Scientist: The target is a bacterial DUF4433 domain-containing protein: MRLFHFSDDPVIAAFEPRPVRIPSIRPAGCEWLNGPLVWAIDDDHDFMYLFPRDCPRILIWATSETPEAERRHWLAGCRAAAYVERHWLERLSTVTIYRYALPAEGFEDLGDAGMWVARRRIVPIECTAISRLDREFMPRGVELRVVDSLRPLKGLWDSGLHVSGLRLRNALDWE

The starting minibinder is: DRYSSEFRDFFERFMRKLKRKYGLSDRDYNYLYDELAEKFFKGFDDDDQVITKKRLEEAFEYIDEEFFEYLADR

Predicted complex (target, then binder):
């Protein structure tokens, strides 16, 4: 299994563990998730990061607990779907982002959304520049869905699907 | 107000359900609103955080536990 870290910076020599910027109270046994940590995403879920850094997006996929009717309605045969607002589409096609391959040693699986964490400095194995992000979804079995606003999708968190939201403060009329 | 702005609507919907479920007075509702928003949901505004359905559900479960402790103390 391959682990990645995505960045706008093409010249990262090493990833230092960092605490979260805004910590929260966590359930007993989960306080360590406030850091310091190095975060990575596995290759099955790296599509969550095929976006410009500040791009708000919502990702969905089915789990073993997802009702079949919801799977059929929302995914329509795709492995996953990614929602992005229309005004970001040009930037998806024009920006370059950098994917750093990380050694798996020292990483712990969070069991959520393909996210892994390490508590030590990690030296990347390689760095790959990725452009035309809009073209990267179909080969991964992921449907990129362009919408006018993400706000109507807030109800997905009440569904039986897996849902991930990133940078949602940047979505139109989100709050 | 420093609690999560990304998920303010979700937090408010949760808090209104909690108020209804336990018959909270306006005083108890307002007190718990401020305490739980500050303690839990402000972290949802961290730019590096992925807000998953699982994380939101765990947050609500933790808040339910904290809420019961508040009621027991009052």
């Amino acid at each position: 299994m391959r682990l990645f870290h995505f960045s706008d910076d093409p010249v990262i020599a090493a990833f230092e563990p960092r605490p979260v910027r805004i910590p929260s109270i966590r359930p007993a046994g989960c306080e360590w998730l406030n850091g310091p940590l190095v975060w990575a995403i596995d290759d099955d879920h790296d599509f969550m990061y095929l976006f410009p850094r500040d791009c708000p997006r919502i990702l969905i996929w089915a789990t073993s607990e997802t009702p079949e009717a919801e799977r059929r309605h929302w995914l329509a045969g795709c492995r996953a779907a990614a929602y992005v607002e229309r005004h970001w589409l040009e930037r998806l096609s024009t920006v370059t982002i950098y994917r750093y391959a990380l050694p798996a040693e020292g990483f712990e699986d969070l069991g959520d959304a393909g996210m892994w964490v390490a508590r030590r400095r990690i030296v990347p194995i390689e760095c790959t520049a990725i452009s035309r992000l809009d073209r990267e979804f179909m080969p991964r079995g992921v449907e990129l869905r362009v919408v006018d606003s993400l706000r109507p999708l807030k109800g997905l968190w009440d569904s039986g699907l897996h849902v991930s939201g990133l940078r949602l403060r940047n979505a139109l009329d989100w709050e | 107000d420093r609690y999560s702005s990304e998920f303010r609507d979700f937090f408010e919907r949760f808090m209104r359900k909690l108020k209804r479920k336990y018959g909270l007075s306006d005083r108890d509702y307002n007190y718990l609103y401020d305490e739980l928003a500050e303690k839990f949901f402000k972290g949802f505004d961290d730019d590096d955080q992925v807000i998953t359905k699982k994380r939101l559900e765990e947050a609500f479960e933790y808040i339910d536990e904290e809420f019961f402790e508040y009621l027991a103390d009052r």

None of these binders has been made or assayed; structures and outcomes alike are predictions.

Is binding diminished in the binder mutant with Phe40 to Leu, Lys42 to Ile and Tyr62 to Arg?

Colleague: Yes, predicted binding is greatly diminished. Tyr62 rests against target Ile25, Arg26 and Pro27, while the other two only graze the target. The mutant has no reliable placement, though an arginine near target Arg26 might be repelled. The starting design remains our template.

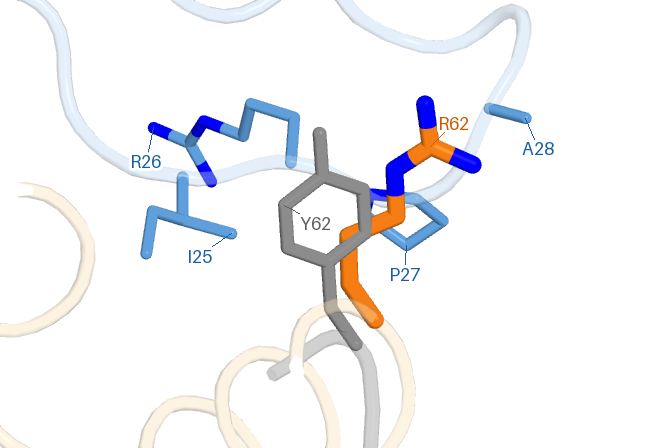
Tyr62 to Arg near target Ile25, Arg26 and Pro27, with the old side chain gray, the new orange and target residues blue. The close-ups each come from a single predicted structure, whose polar contacts are dashed; a bond that most other predictions lack is treated as absent in the text.

Scientist: What would you expect from Glu6 to Thr, Thr52 to Val and Lys53 to Ala?

Colleague: Expect much weaker binding, with no dependable structure. In the template, Glu6 hydrogen-bonds to the target backbone, Thr52 to target Asp112, and Lys53 lies against target Trp157. Losing threonine's hydroxyl and lysine's reach may contribute.

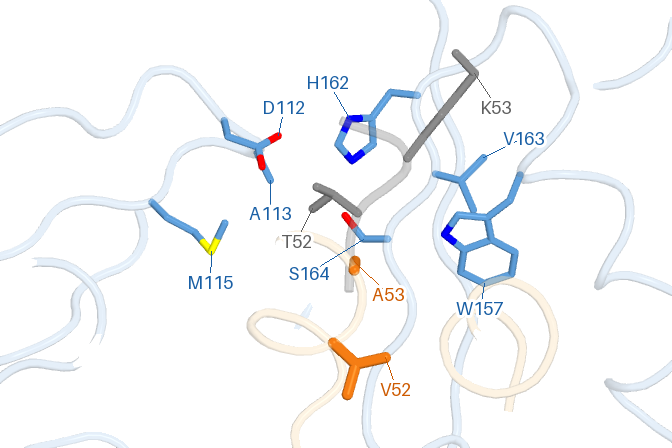
Thr52 to Val and Lys53 to Ala, overlaid on the template's pose, near target Asp112, Trp157 and His162.

Scientist: In what direction, if any, would Ser5 to Gln, Asp9 to Asn and Val50 to Ile move binding?

Colleague: Sharply downward, in the prediction. The new contacts are uncertain, but asparagine cannot keep Asp9's salt bridge to target Lys154, and isoleucine may crowd Val50's site against target Met115, Ser164 and Leu166. Ser5 makes little contact.

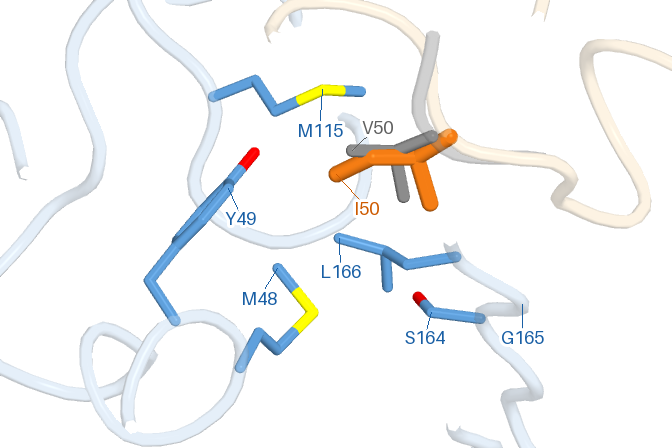
Val50 to Ile near target Met115, Ser164 and Leu166.

Scientist: Are Glu6 to Met, Asp45 to Trp and Arg55 to Tyr harmful or helpful?

Colleague: Very harmful, as modelled, leaving no trustworthy arrangement. Glu6 hydrogen-bonds to the backbone of target Leu168 and Arg169, and Asp45 pairs with that arginine. Losing these may outweigh any relief from removing Arg55's charge near target Arg26.

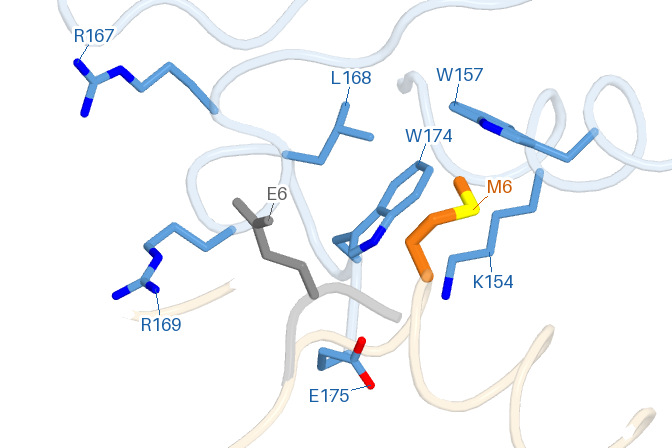
Glu6 to Met, overlaid on the template's pose, near target Leu168 and Arg169.

Scientist: How does the mutant with Glu6 to Gln, Ile51 to Arg and Leu56 to Tyr fare against the template?

Colleague: It is predicted to fare far worse and cannot be placed reliably. Ile51's backbone bonds to target Trp157 and Gly165, and Leu56 touches that tryptophan. A long, charged arginine may disturb this closely held loop.

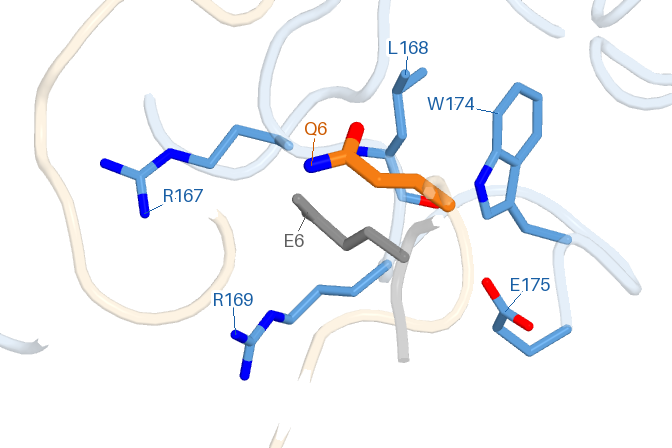
Glu6 to Gln, overlaid on the template's pose, near target Leu168 and Arg169.

Scientist: Is binding diminished with Phe10 to Met, Asp48 to Glu and Lys53 to His?

Colleague: Yes, computed binding falls steeply. Phe10 and Lys53 both contact target Trp157, and Asp48 pairs with target Arg53 and Arg167. The replacements change shape or reach, but without a credible structure the cause stays open.

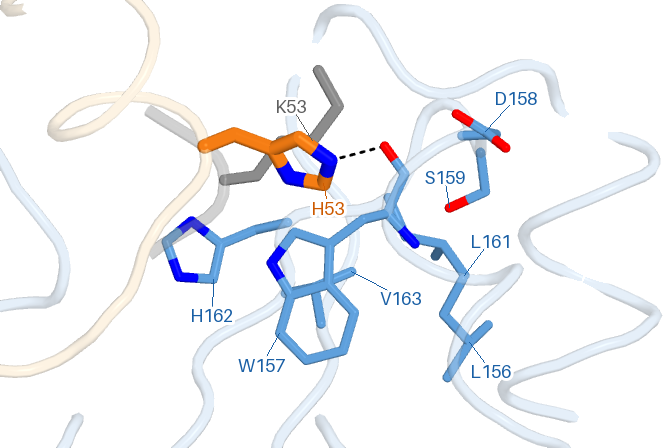
Lys53 to His near target Trp157, Ser159 and Val163.

Scientist: What would you expect from Glu6 to Thr, Leu56 to Tyr and Tyr62 to Met?

Colleague: Expect much stronger binding; this becomes the template. Thr6 gives up glutamate's hydrogen bonds but nestles against target Leu168 and Trp174, bonding to the latter through its own backbone. Tyr56 keeps leucine's contact with target Trp157 and adds a hydrogen bond to target Asp158. Met62 covers the same patch as tyrosine did. Thr6 and Tyr56 each appear in an earlier losing mutant, so the combination seems to matter.

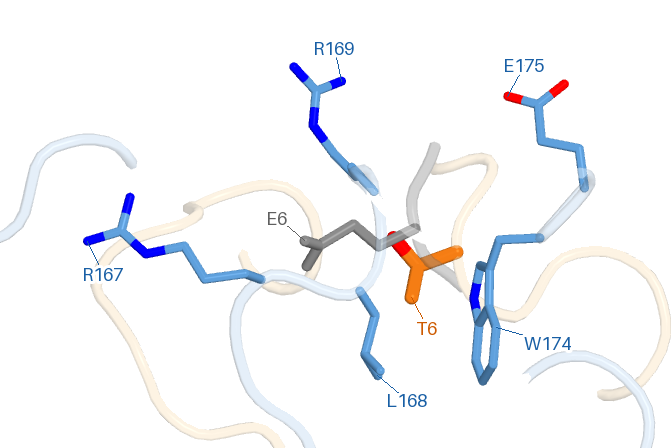
Glu6 to Thr near target Leu168, Arg169 and Trp174.

Scientist: Which way, if any, would Phe10 to Tyr, Arg55 to Phe and Met62 to Glu move binding?

Colleague: Far downward, by prediction. Residue 10 shifts from target Lys154 and Gly155 to Trp157 and Asp158, and binder Asp9 loses its salt bridge. Phe55 lacks arginine's hydrogen bond to target Ser24. Glu62 keeps methionine's neighbors, though its charge may suit target Ile25 and Pro27 poorly.

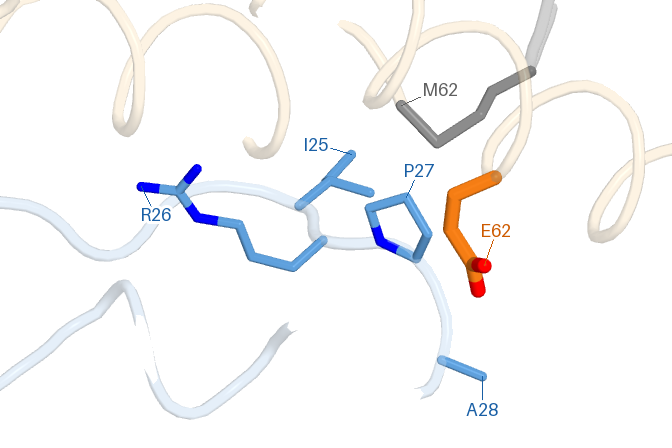
Met62 to Glu near target Ile25, Arg26 and Pro27.

Scientist: Are Thr6 to Asp, Lys42 to Arg and Gln49 to His harmful or helpful?

Colleague: Very harmful to predicted binding. Arg42 and His49 preserve the old contacts, but Asp6 hardly reaches target Leu168 and Trp174, perhaps because a charge suits those nonpolar groups less than threonine's methyl. Binder Asp48 also loses its salt bridges, although Asp47 gains a pairing with target Arg167.

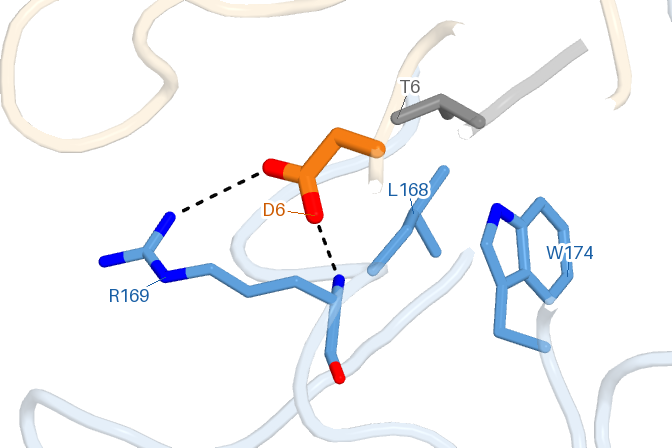
Thr6 to Asp near target Leu168 and Trp174.

Scientist: How does the mutant with Phe10 to Tyr, Asp45 to Ile and Arg55 to Trp compare?

Colleague: It fares far worse in the prediction, with no convincing placement. Ile45 removes an acid beside target Arg169, and Trp55 replaces the arginine bonded to target Ser24. Tyr10, replacing the ring against target Lys154, again accompanies a loss, but never appears alone.

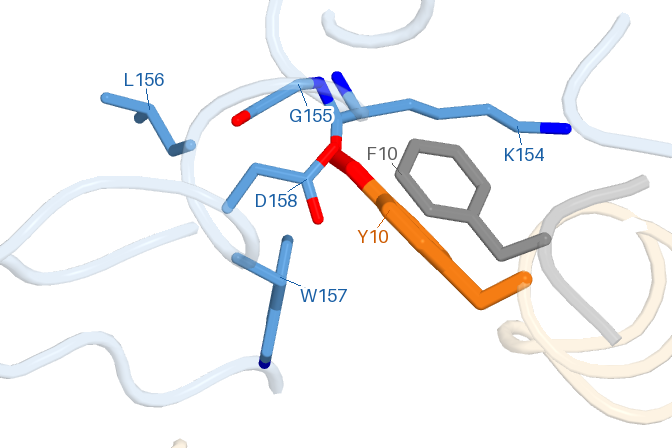
Phe10 to Tyr near target Lys154, Gly155 and Trp157.

Scientist: Is binding diminished with Leu36 to Tyr, Ile51 to Val and Glu58 to Asp?

Colleague: No, predicted binding is enhanced, and all three enter the template. Val51 keeps the backbone bonds to target Trp157 and Gly165 and now touches target Leu168, so the smaller side chain may seat the loop better. Residue 58 still meets target Pro27, and residue 36 has no lasting target contact either way. No mutation can take sole credit.

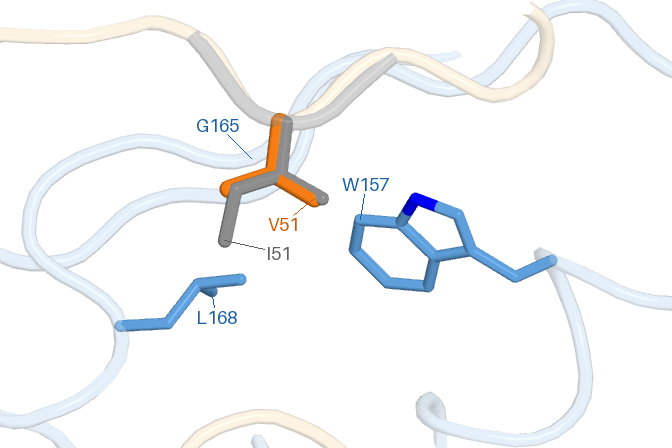
Ile51 to Val near target Trp157, Gly165 and Leu168.

Scientist: What would you expect from Thr6 to Gln, Asp47 to Pro and Thr52 to Tyr?

Colleague: Expect much weaker binding, and no reliable structure. Proline removes Asp47's salt bridge to target Arg169 and constrains the loop. Tyrosine may be too large for Thr52's place by target Asp112 and His162, and glutamine may spoil Thr6's fit against target Leu168.

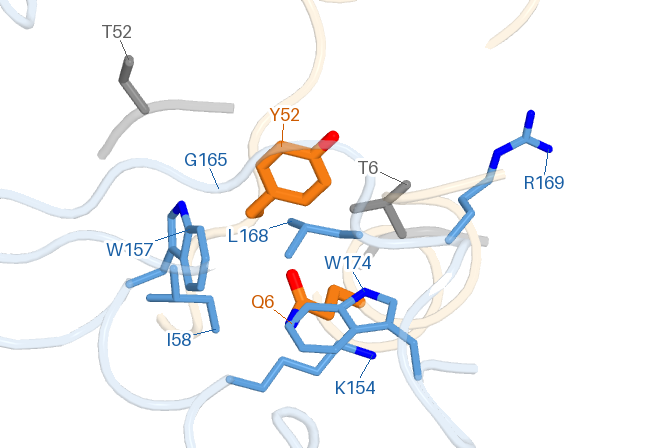
Thr52 to Tyr and Thr6 to Gln, overlaid on the template's pose, with target Trp157, Leu168 and Trp174.

Scientist: In what direction, if any, would Lys39 to Gln, Gly43 to Ser and Gln49 to Met move binding?

Colleague: Steeply downward, as computed. Ser43 adds hydrogen bonds to target Ser24 and Ile25 where glycine makes little contact, and Met49 reaches target Trp39 as well as Val20. However, residue 39 loses its backbone bond to target Ile25, and binder Phe7, Phe10 and Asp46 lose some packing. The new contacts may come at the expense of overall fit.

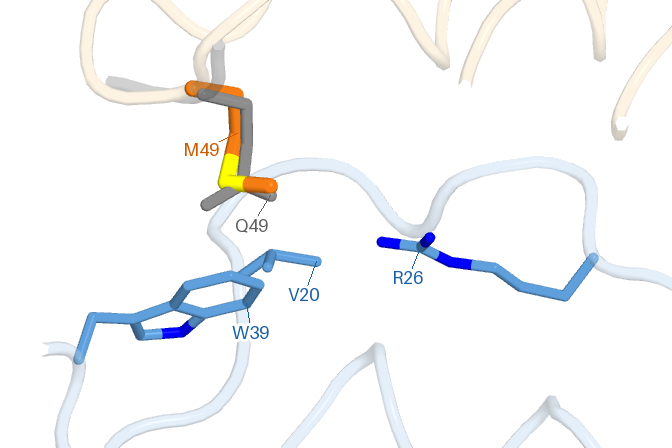
Gln49 to Met near target Val20 and Trp39.

Scientist: Are Lys39 to Gln and Gly43 to Ser harmful or helpful alongside Thr52 to Ser?

Colleague: Together they are predicted to be very harmful. Ser43 again gains hydrogen bonds while residue 39 loses its own. Ser52 still bonds to target Asp112, but no longer packs against it or target His162, plausibly for want of threonine's methyl.

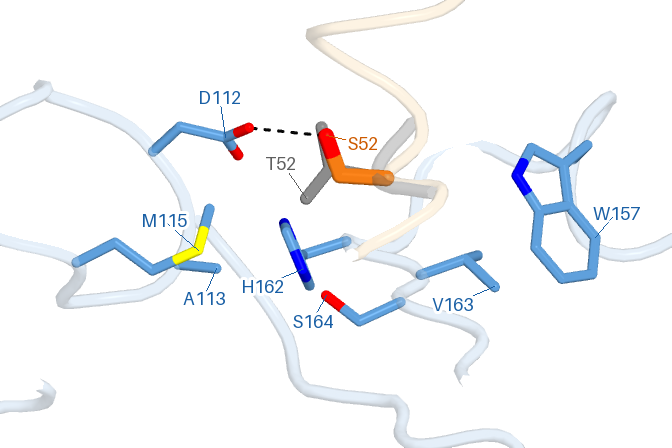
Thr52 to Ser near target Asp112 and His162.

Scientist: How does the mutant with Gln49 to Met, Thr52 to Ser and Met62 to Lys fare?

Colleague: Far worse than the template, as modelled. Met49 again adds target Trp39, Lys62 retains methionine's contacts, and Ser52 again loses packing. Binder Phe7 also loses contacts, and binder Arg8 its salt bridge to target Glu175. Ser52 is a suspect, though nothing isolates it.

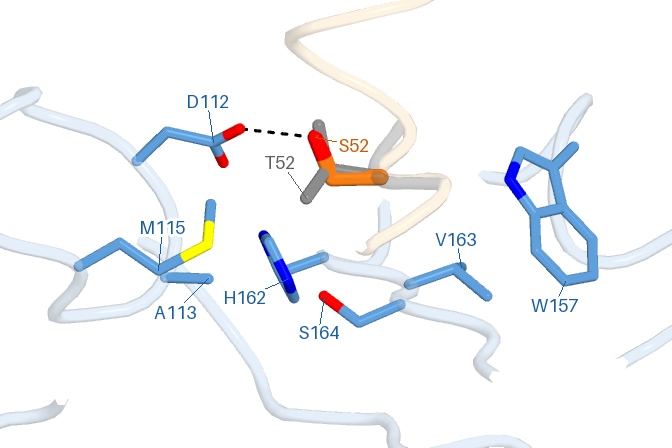
Thr52 to Ser beside target Asp112, His162 and Ser164.

Scientist: Which design comes out best?

Colleague: The one carrying Glu6 to Thr, Leu36 to Tyr, Ile51 to Val, Leu56 to Tyr, Glu58 to Asp and Tyr62 to Met. It has a confidently modelled interface and is predicted to bind far better than the start: DRYSSTFRDFFERFMRKLKRKYGLSDRDYNYLYDEYAEKFFKGFDDDDQVVTKKRYEDAFEMIDEEFFEYLADR

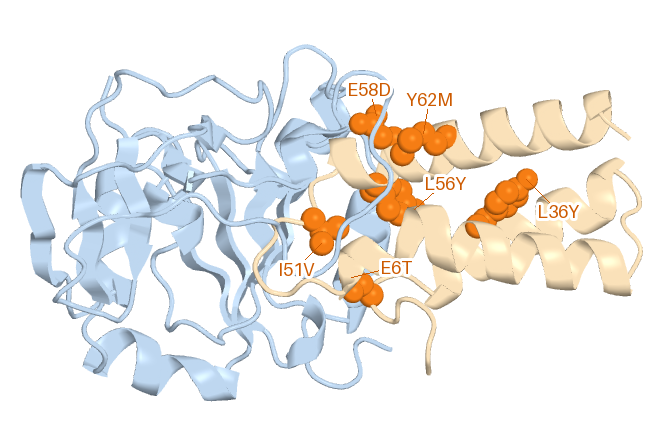
The whole final complex, with the target pale blue, the binder pale orange and side chains that differ from the start as orange spheres.

Scientist: What does this target want from a binder?

Colleague: The predictions favor an acidic binder stretch, Asp45 to Asp48, facing target Arg21, Arg167 and Arg169. Next come the small, branched Val50, Val51 and Thr52, then Lys53, with backbone bonds to target Gly165 and Val163. Around target Trp157 they favor aromatic binder residues, Phe7, Phe10 and Tyr56, flanked by Asp9 and Arg13 pairing with target Lys154 and Asp158. Uncharged Thr6 and Met62 suit the target patches at Leu168 and Ile25, respectively.

Because mutations come in groups, the warnings are inferences: avoid stripping the loop's acids, putting bulky residues at binder positions 50 to 52, trimming Thr52, charging position 62 or making position 55 aromatic. Added contacts appear to be a poor trade when established backbone bonds and packing are lost.